# Mutating a nanobody against 5-carboxymethyl-2-hydroxymuconate isomerase

The target is 5-carboxymethyl-2-hydroxymuconate isomerase from Gammaproteobacteria.

Target sequence: MPHVYLEYTAGVGSDVNFKEASQRLHNTLVEVSGLRLDLVKTRLIRYDSYFVGDCVEPQEFIHLNVSTVSGKAGDDEKRHTISSLLLEVLADIFEPVLRQQKVDISVQITEVPASGYVRIRSTFLEP

Starting nanobody, numbered sequentially along the chain: EVQLVESGGGVVQPGGSLRLSCVASRIILKDRSQAWYRQTPGNQRDWLATILKSGIIDYADSVKGRFTVSRDNAKNTVYLQMNSLRPEDTALYYCRDSVRGYWGQGTLVTVSS

Backbone model:
């Protein structure tokens, strides 16, 4: 952990280099939080069907959810710093899209109890 | 090309103070977040503080109450005021553009009798 979910609507229509974007988001997250870089996992989720507000005009959005074990992203002040920085990085990454369209970008940190999270890693050493 | 240039490092006795400056060129600091880091030989860089574009500042526990960050938008400069310096504060100090990850070259602070 952390698990990162970068969600975006299909109408964003982006030439973003998502590998490079993920590297920047991962570096920001671990530098402020002290989380382990090798444990950060990002998935990209594109939505083809979506609605916003009164559902009359199509509107686009980008949402980043960072899921981590409770306390691992620090206190309220630390979480505000992390989420604010991630938002700035996302806005820079999608800057060409933001110039062409009205797009809503948001960042959320979700904490989960340590008792509900377990993990193993495979090895290549003798089965 | 973007440049961040730190200055104000030097030798100071324990209990002393220094003010570090970071001047940016080809980026505008007022619309972005910046951070201060330090590094001792053989170790990774340690985060010290971040100033958000909003002006909200967050500090690492190790320096909270002793170090203060400020930003002068007219001079495109961010500062690190360091008070009550200790020998363990001896390090190479860096500023960083938090958004694109640009680093300065660093300025050396030595706290020694």
């Amino acid at each position: 952990m952390p698990h990162v979910y970068l969600e975006y609507t299909a109408g964003v229509g982006s030439d973003v280099n998502f590998k490079e974007a993920s590297q920047r988001l991962h570096n920001t997250l671990v530098e402020v939080s002290g989380l382990r870089l090798d444990l950060v996992k990002t998935r990209l989720i594109r939505y083809d069907s979506y609605f916003v507000g009164d559902c009359v005009e199509p509107q686009e959005f980008i949402h980043l959810n960072v899921s981590t074990v409770s306390g691992k992203a620090g206190d309220d002040e630390k979480r505000h710093t992390i989420s604010s920085l991630l938002l700035e990085v996302l806005a820079d990454i999608f800057e060409p899209v933001l110039r062409q369209q009205k797009v809503d970008i948001s960042v959320q940190i979700t904490e989960v109890p340590a008792s509900g999270y377990v993990r193993i890693r495979s090895t290549f050493l003798e089965p | 090309e973007v440049q961040l240039v730190e200055s104000g490092g030097g030798v100071v006795q324990p209990g002393g103070s220094l003010r570090l400056s970071c001047v940016a060129s080809r980026i505008i600091l007022k619309d972005r977040s910046q951070a201060w880091y330090r590094q001792t030989p053989g170790n990774q860089r340690d985060w010290l503080a971040t100033i958000l574009k909003s002006g909200i500042i967050d500090y690492a526990d190790s320096v909270k109450g002793r170090f203060t960050v400020s930003r002068d938008n007219a001079k495109n400069t961010v500062y690190l005021q360091m008070n009550s310096l200790r020998p363990e504060d001896t390090a190479l100090y860096y500023c960083r553009d938090s958004v694109r990850g640009y680093w300065g070259q660093g300025t050396l602070v030595t706290v020694s009798s």

Every structure and binding change described here is a computational prediction, not a measurement.

## Step 1: Lys53→Glu + Ile57→Leu + Asp58→Ser + Arg100→Ser

Predicted affinity falls, so the starting design stays. In it, binder Asp58 and Arg100 form salt bridges with target Lys78 and Asp92, respectively, while binder Lys53 grazes target Glu88. The mutant cannot be placed reliably, but serine can make neither bridge, and a glutamate at 53 may repel Glu88.

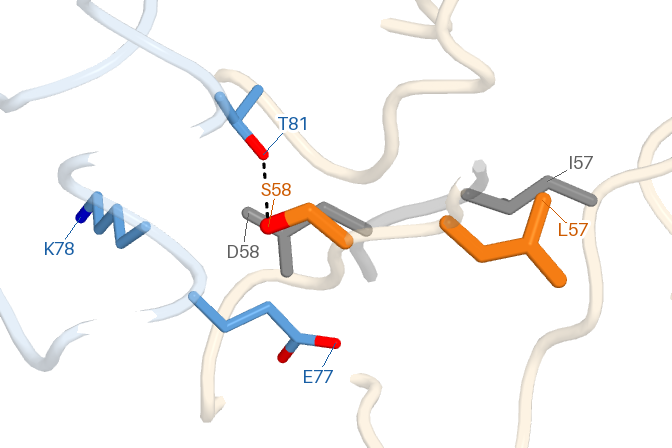
Asp58→Ser and Ile57→Leu with target Glu77, Lys78 and Thr81, showing old side chains in gray, new ones in orange and target residues in blue. The close-ups each come from a single predicted structure, whose polar contacts are dashed; the description keeps to bonds found in a majority of the models.

## Step 2: Val99→Leu

This mutation is predicted to be severely damaging. Val99, in the binder's CDR3 loop, rests against target Glu88 and Asp92 and makes a backbone hydrogen bond to target Arg24. Leucine adds just one carbon, yet no dependable binding mode emerges, suggesting that the site needs valine's compact shape.

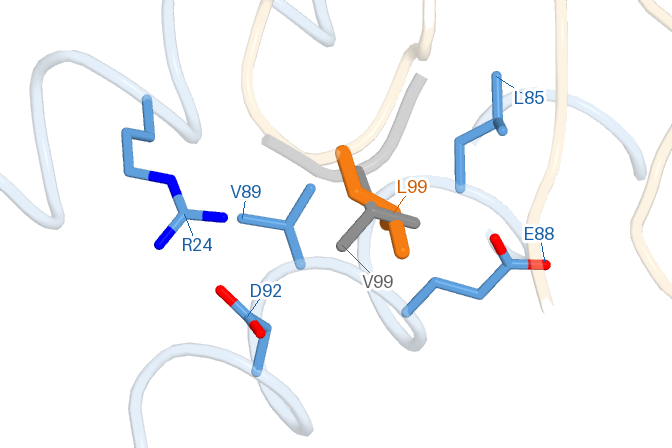
Val99→Leu with target Arg24, Leu85, Glu88, Val89 and Asp92.

## Step 3: Arg32→His + Leu52→Asn + Arg96→Lys

Computed binding goes down. Leu52, in the binder's CDR2, covers Thr81, Ser84 and Leu85 on a target helix, whereas polar asparagine finds no lasting partner. Binder Asp58 also loses its salt bridge. Binder His32 still skims target Glu88, and Lys96 keeps the bridge to target Glu31, so position 52 is the likeliest cause, though it is not isolated.

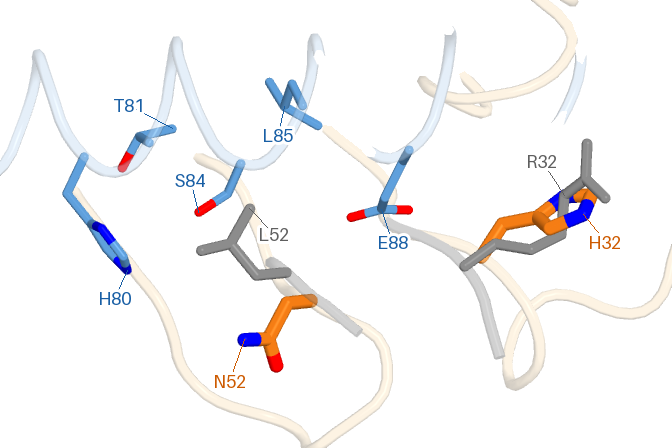
Leu52→Asn and Arg32→His with target Thr81, Ser84, Leu85 and Glu88.

## Step 4: Ile56→Gly

Predicted affinity rises, and Gly56 is carried forward. The CDR2 isoleucine only brushes target His80, and glycine makes no persistent contact, so the contacts do not explain the gain. Glycine's flexible backbone may let the loop settle more comfortably.

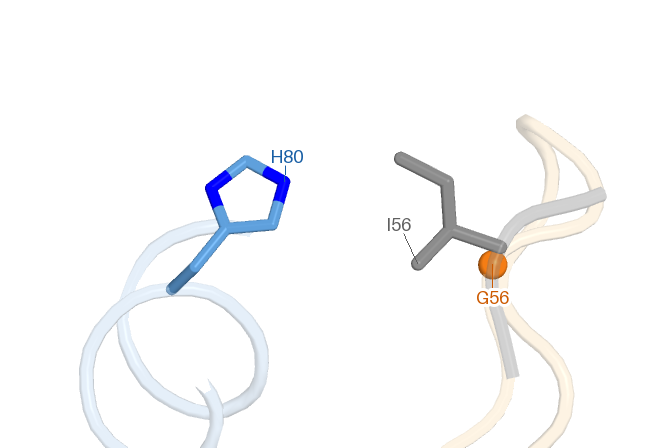
Ile56→Gly with target His80.

## Step 5: Thr50→Gly + Asp58→Ser + Ser98→Thr + Arg100→Ile

These mutations are predicted to destabilize the complex greatly. Binder Thr50 normally lies against target Thr81 and Leu85, with binder Ser98 lightly touching target Leu85 and Val89. The mutant's placement is uncertain, but removing the side chain at 50 and the bridging charges at 58 and 100 plausibly weakens both CDR2 and CDR3 contacts.

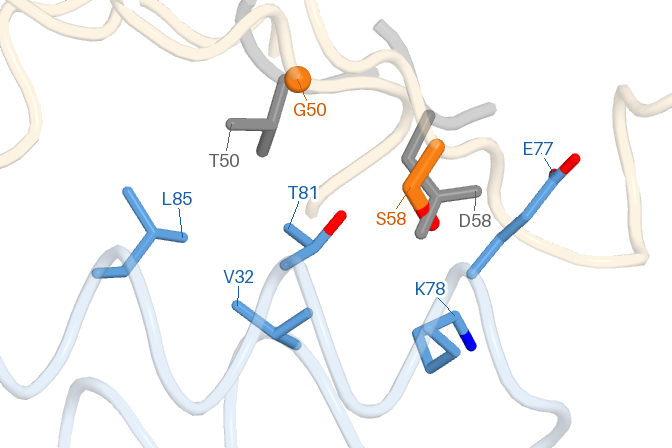
Asp58→Ser and Thr50→Gly with target Lys78, Thr81 and Leu85.

## Step 6: Gln34→Lys + Lys53→Arg + Ile57→Thr

The combination is predicted to be advantageous and becomes the best design so far. Binder Arg53 presses against target Glu88, which lysine hardly reached, and binder Arg32 gains a salt bridge to target Asp92. Binder Thr57 just grazes target Glu77, while position 34 stays out of contact. Arginine's broad, positive tip probably suits this acidic patch, although the three mutations share the credit.

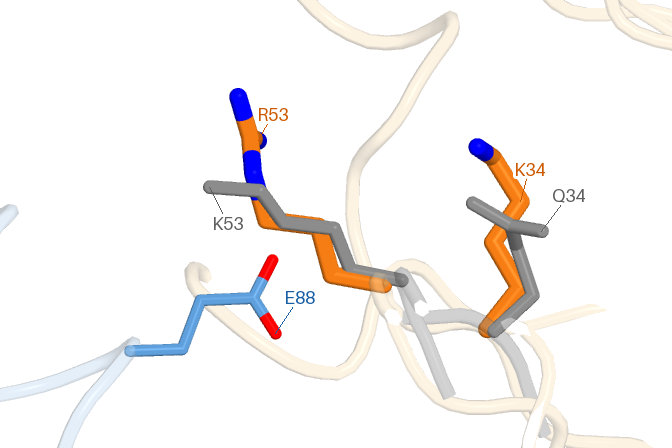
Lys53→Arg and Gln34→Lys with target Glu88.

## Step 7: Asp31→Ser + Asp58→Asn + Arg100→Lys

Computed binding is essentially unchanged, and the mutations are not kept. Binder Asn58 sits against target Lys78 and Thr81, giving up aspartate's salt bridge and hydrogen bond but escaping the like charge of target Glu77. Those effects may cancel. Binder Lys100 preserves the bridge to target Asp92, and position 31 loses only a faint touch on target Glu88.

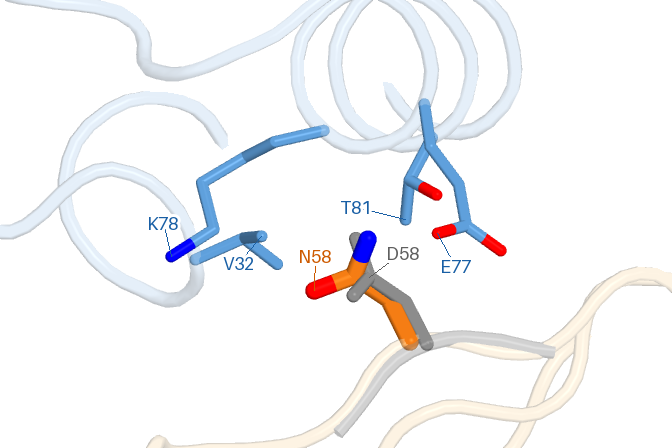
Asp58→Asn with target Val32, Glu77, Lys78 and Thr81.

## Step 8: Ser33→Thr + Leu52→Ile + Asp58→Ile + Tyr59→Gln

Together these lower predicted affinity. Binder Thr33 retains serine's hydrogen bonds to target Glu88 and, along with Ser98, gains packing against target Leu85. However, binder positions 50 and 52 both release Leu85, Ile58 trades polar bonds for packing, and Gln59 loses a marginal contact with target Lys78. Binder Arg32's bridge also goes. The losses apparently outweigh the new packing.

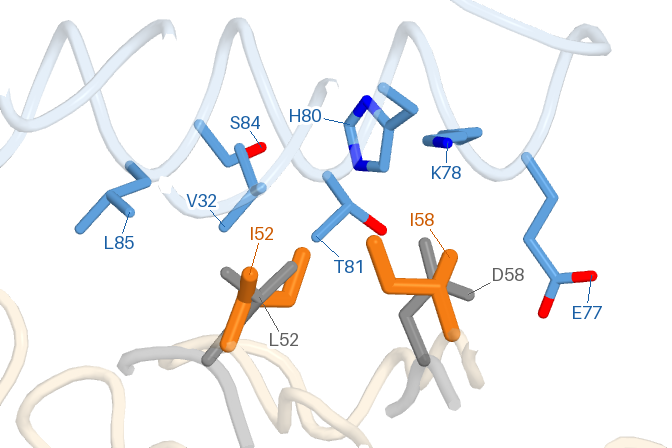
Asp58→Ile and Leu52→Ile with target Glu77, Lys78, Thr81, Ser84 and Leu85.

## Step 9: Arg53→Glu

Reversing this charge sends computed binding sharply down. Where the binder's arginine lay against target Glu88, glutamate makes a backbone hydrogen bond but brings two negative charges together. Repulsion is the likely explanation, consistent with step 1.

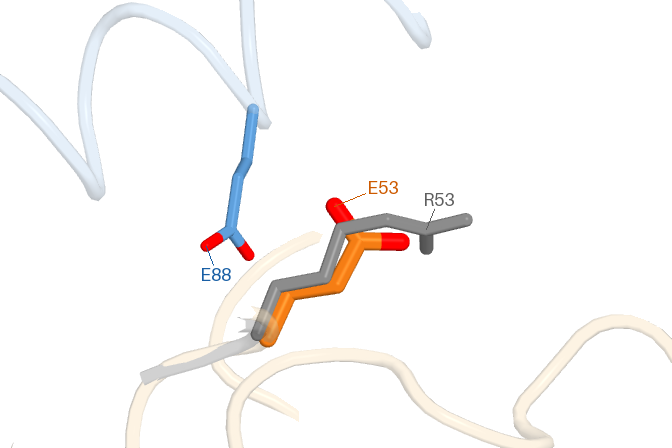
Arg53→Glu with target Glu88.

## Step 10: Arg100→Trp

Predicted affinity falls steeply with tryptophan. Binder Arg100 leans on target Asp92 and pairs with its charge, despite the nearby positive target Arg24. Tryptophan holds no steady contact. Since lysine is tolerated in step 7, this position seems to need a positive charge on a flexible side chain.

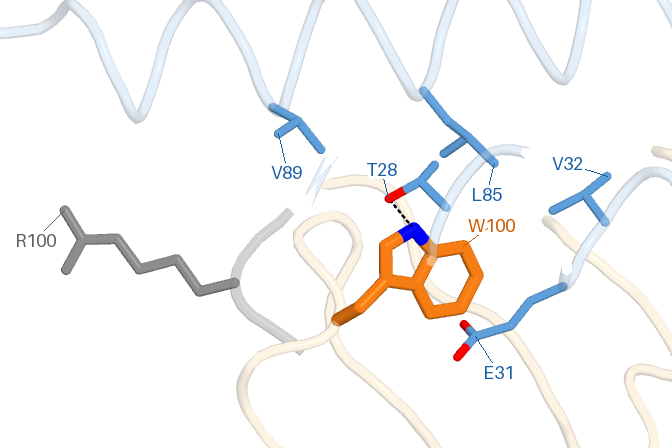
Arg100→Trp, with the old binder laid onto the new pose, and target Thr28, Glu31, Val32, Leu85 and Val89.

## Step 11: Arg32→Tyr + Ser33→Lys + Thr50→Asn + Tyr59→Trp

This set is predicted to be highly damaging, and it yields no trustworthy pose. Tyrosine cannot replace binder Arg32's salt bridge to target Asp92, and lysine may be too long where binder Ser33 hydrogen-bonds to target Glu88. Binder Asn50 may also suit target Leu85 less well than threonine, while Trp59 enlarges a previously peripheral residue.

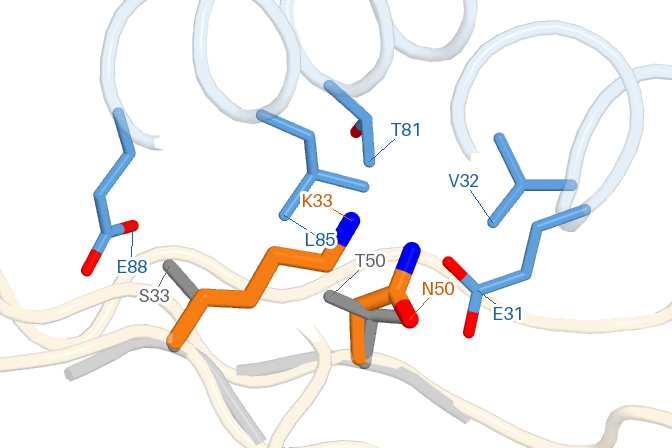
Thr50→Asn and Ser33→Lys, laid onto the earlier design's pose, with target Thr81, Leu85 and Glu88.

## Step 12: Asp31→Ala + Leu52→Ala + Ser98→His + Arg100→Asp

Computed binding drops far below that of the best design so far. Binder Asp31 and Ser98 made only glancing contacts, so suspicion falls on the other two mutations. Alanine removes most of binder Leu52's packing surface, and Asp100 would face target Asp92 with a like charge. Without a reliable pose, this remains an inference.

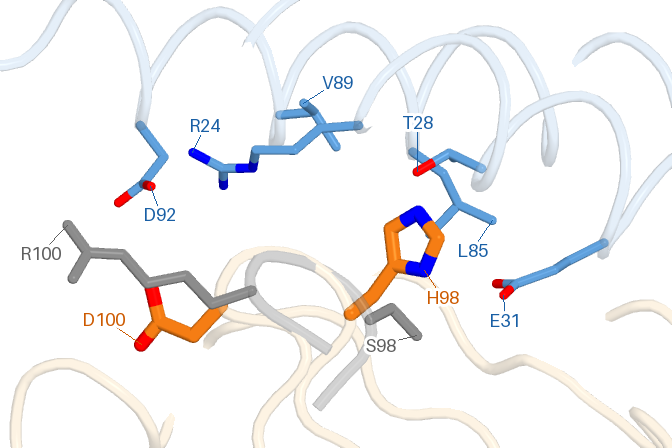
Ser98→His and Arg100→Asp with target Arg24, Thr28, Leu85, Val89 and Asp92.

## Step 13: Arg32→Tyr + Asp58→Thr + Tyr59→Thr + Val99→Phe

Strong destabilization of the complex is predicted, and the new contacts cannot be assigned with confidence. Binder positions 32 and 58 lose the charges that paired with target Asp92 and Lys78. Phenylalanine may also overcrowd position 99, where even leucine fares badly.

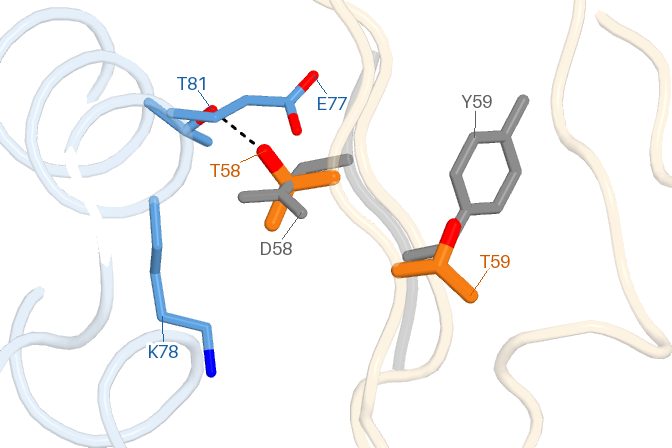
Asp58→Thr and Tyr59→Thr with target Glu77, Lys78 and Thr81.

## Step 14: Leu29→Asp + Lys30→Gly + Asp58→Asn + Arg100→Lys

Computed binding goes up, and all four mutations are kept. As in step 7, binder Asn58 rests on target Lys78 and Thr81, and binder Lys100 bridges to target Asp92. Binder Arg32 loses its own bridge to Asp92. Because step 7 is neutral, the CDR1 mutations at 29 and 30 may supply the gain. Neither position holds a target contact before or after, so any effect is presumably indirect, perhaps through loop shape.

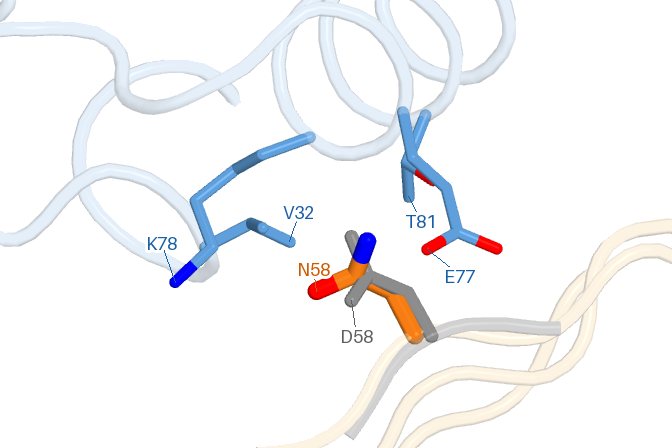
Asp58→Asn with target Val32, Glu77, Lys78 and Thr81.

## Step 15: Ser33→Glu + Thr50→Ser + Leu52→Tyr + Asn58→His

Predicted affinity plunges, and no convincing arrangement of the complex emerges. Binder Glu33 would put an acid where serine hydrogen-bonded to target Glu88. The other three mutations all reshape side chains that fit against target Thr81, so several disruptions may add up.

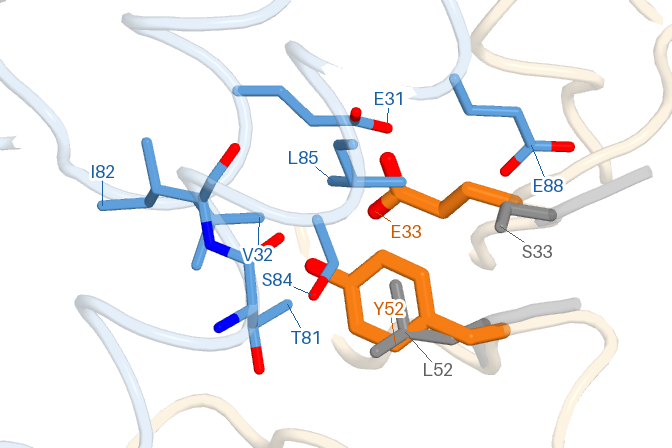
Leu52→Tyr and Ser33→Glu, laid onto the earlier design's pose, with target Thr81, Ser84, Leu85 and Glu88.

## Step 16: Leu52→Trp

Tryptophan here is predicted to destabilize the complex severely. It keeps contact with target Thr81 but exchanges target Ser84 and Leu85 for Val32. Elsewhere, binder Ser33 loses both hydrogen bonds to target Glu88, and binder Trp47 moves from target Val32 to Val30. The large ring appears to push the interface out of register.

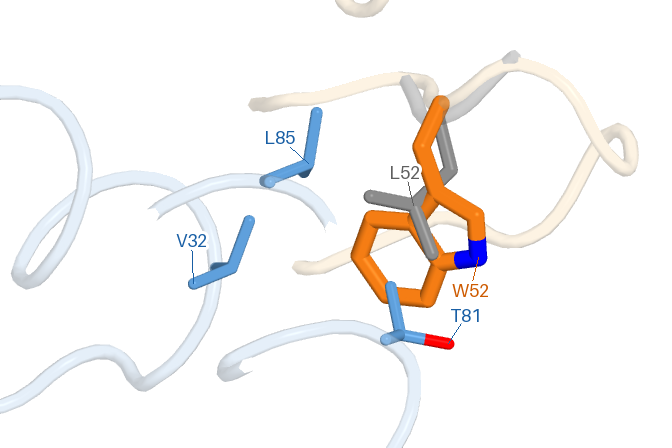
Leu52→Trp, with the old binder laid onto the new pose, and target Val32, Thr81 and Leu85.

## Step 17: Arg32→His + Arg96→Lys + Ser98→Tyr + Val99→Tyr

Computed binding goes down by a large margin. Binder Lys96 gains a salt bridge to target Glu31, Tyr98 settles against target Thr28 and Leu85, and His32 changes little. However, binder Tyr99 loses valine's packing against target Glu88 and Val89, and binder Arg53 loses a salt bridge to Glu88. Bulk at 99 is again a plausible cause.

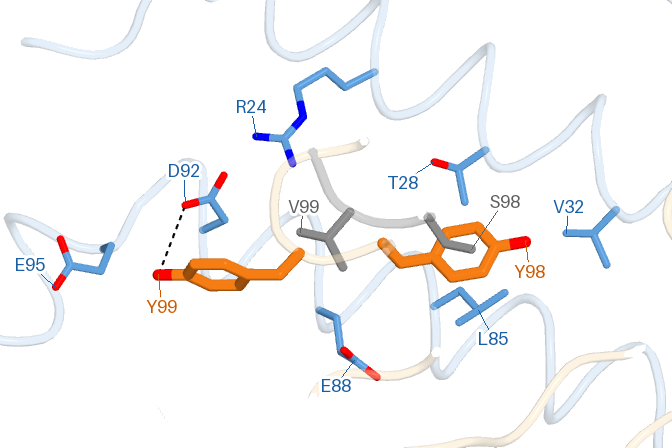
Val99→Tyr and Ser98→Tyr with target Arg24, Thr28, Leu85, Glu88 and Asp92.

## The final design and what this target wants

The best design overall comes from step 14, with predicted affinity far above the start. It carries Leu29→Asp + Lys30→Gly + Gln34→Lys + Lys53→Arg + Ile56→Gly + Ile57→Thr + Asp58→Asn + Arg100→Lys.

Final sequence: EVQLVESGGGVVQPGGSLRLSCVASRIIDGDRSKAWYRQTPGNQRDWLATILRSGGTNYADSVKGRFTVSRDNAKNTVYLQMNSLRPEDTALYYCRDSVKGYWGQGTLVTVSS

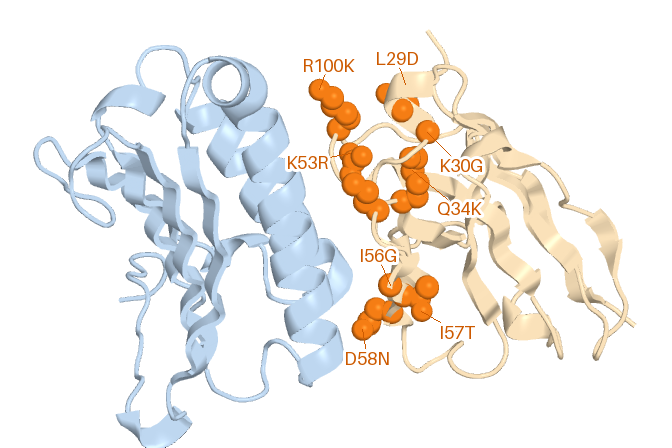
The final complex, with the target pale blue, the binder pale orange and side chains that differ from the start as orange spheres.

The predictions favor a binder that complements the target's acidic residues. That means arginine at 53 and a small hydrogen-bonding residue at 33 for target Glu88, and lysine or arginine at 100 for target Asp92. The binder's framework Tyr37 and Trp47 cover target Glu31 and Val32, though neither is tested by mutation.

For packing, they favor modest side chains: binder Thr50 and Leu52 over target Thr81 and Leu85, and binder Val99 against target Glu88, Val89 and Asp92. Binder position 58 appears to accept aspartate or asparagine.

They disfavor an acid at 53, loss of the positive charge at 100, and larger side chains at 52 or 99. Every predicted gain includes a mutation at a position with little or no target contact, which suggests preserving the central contacts while exploring the loop residues around them.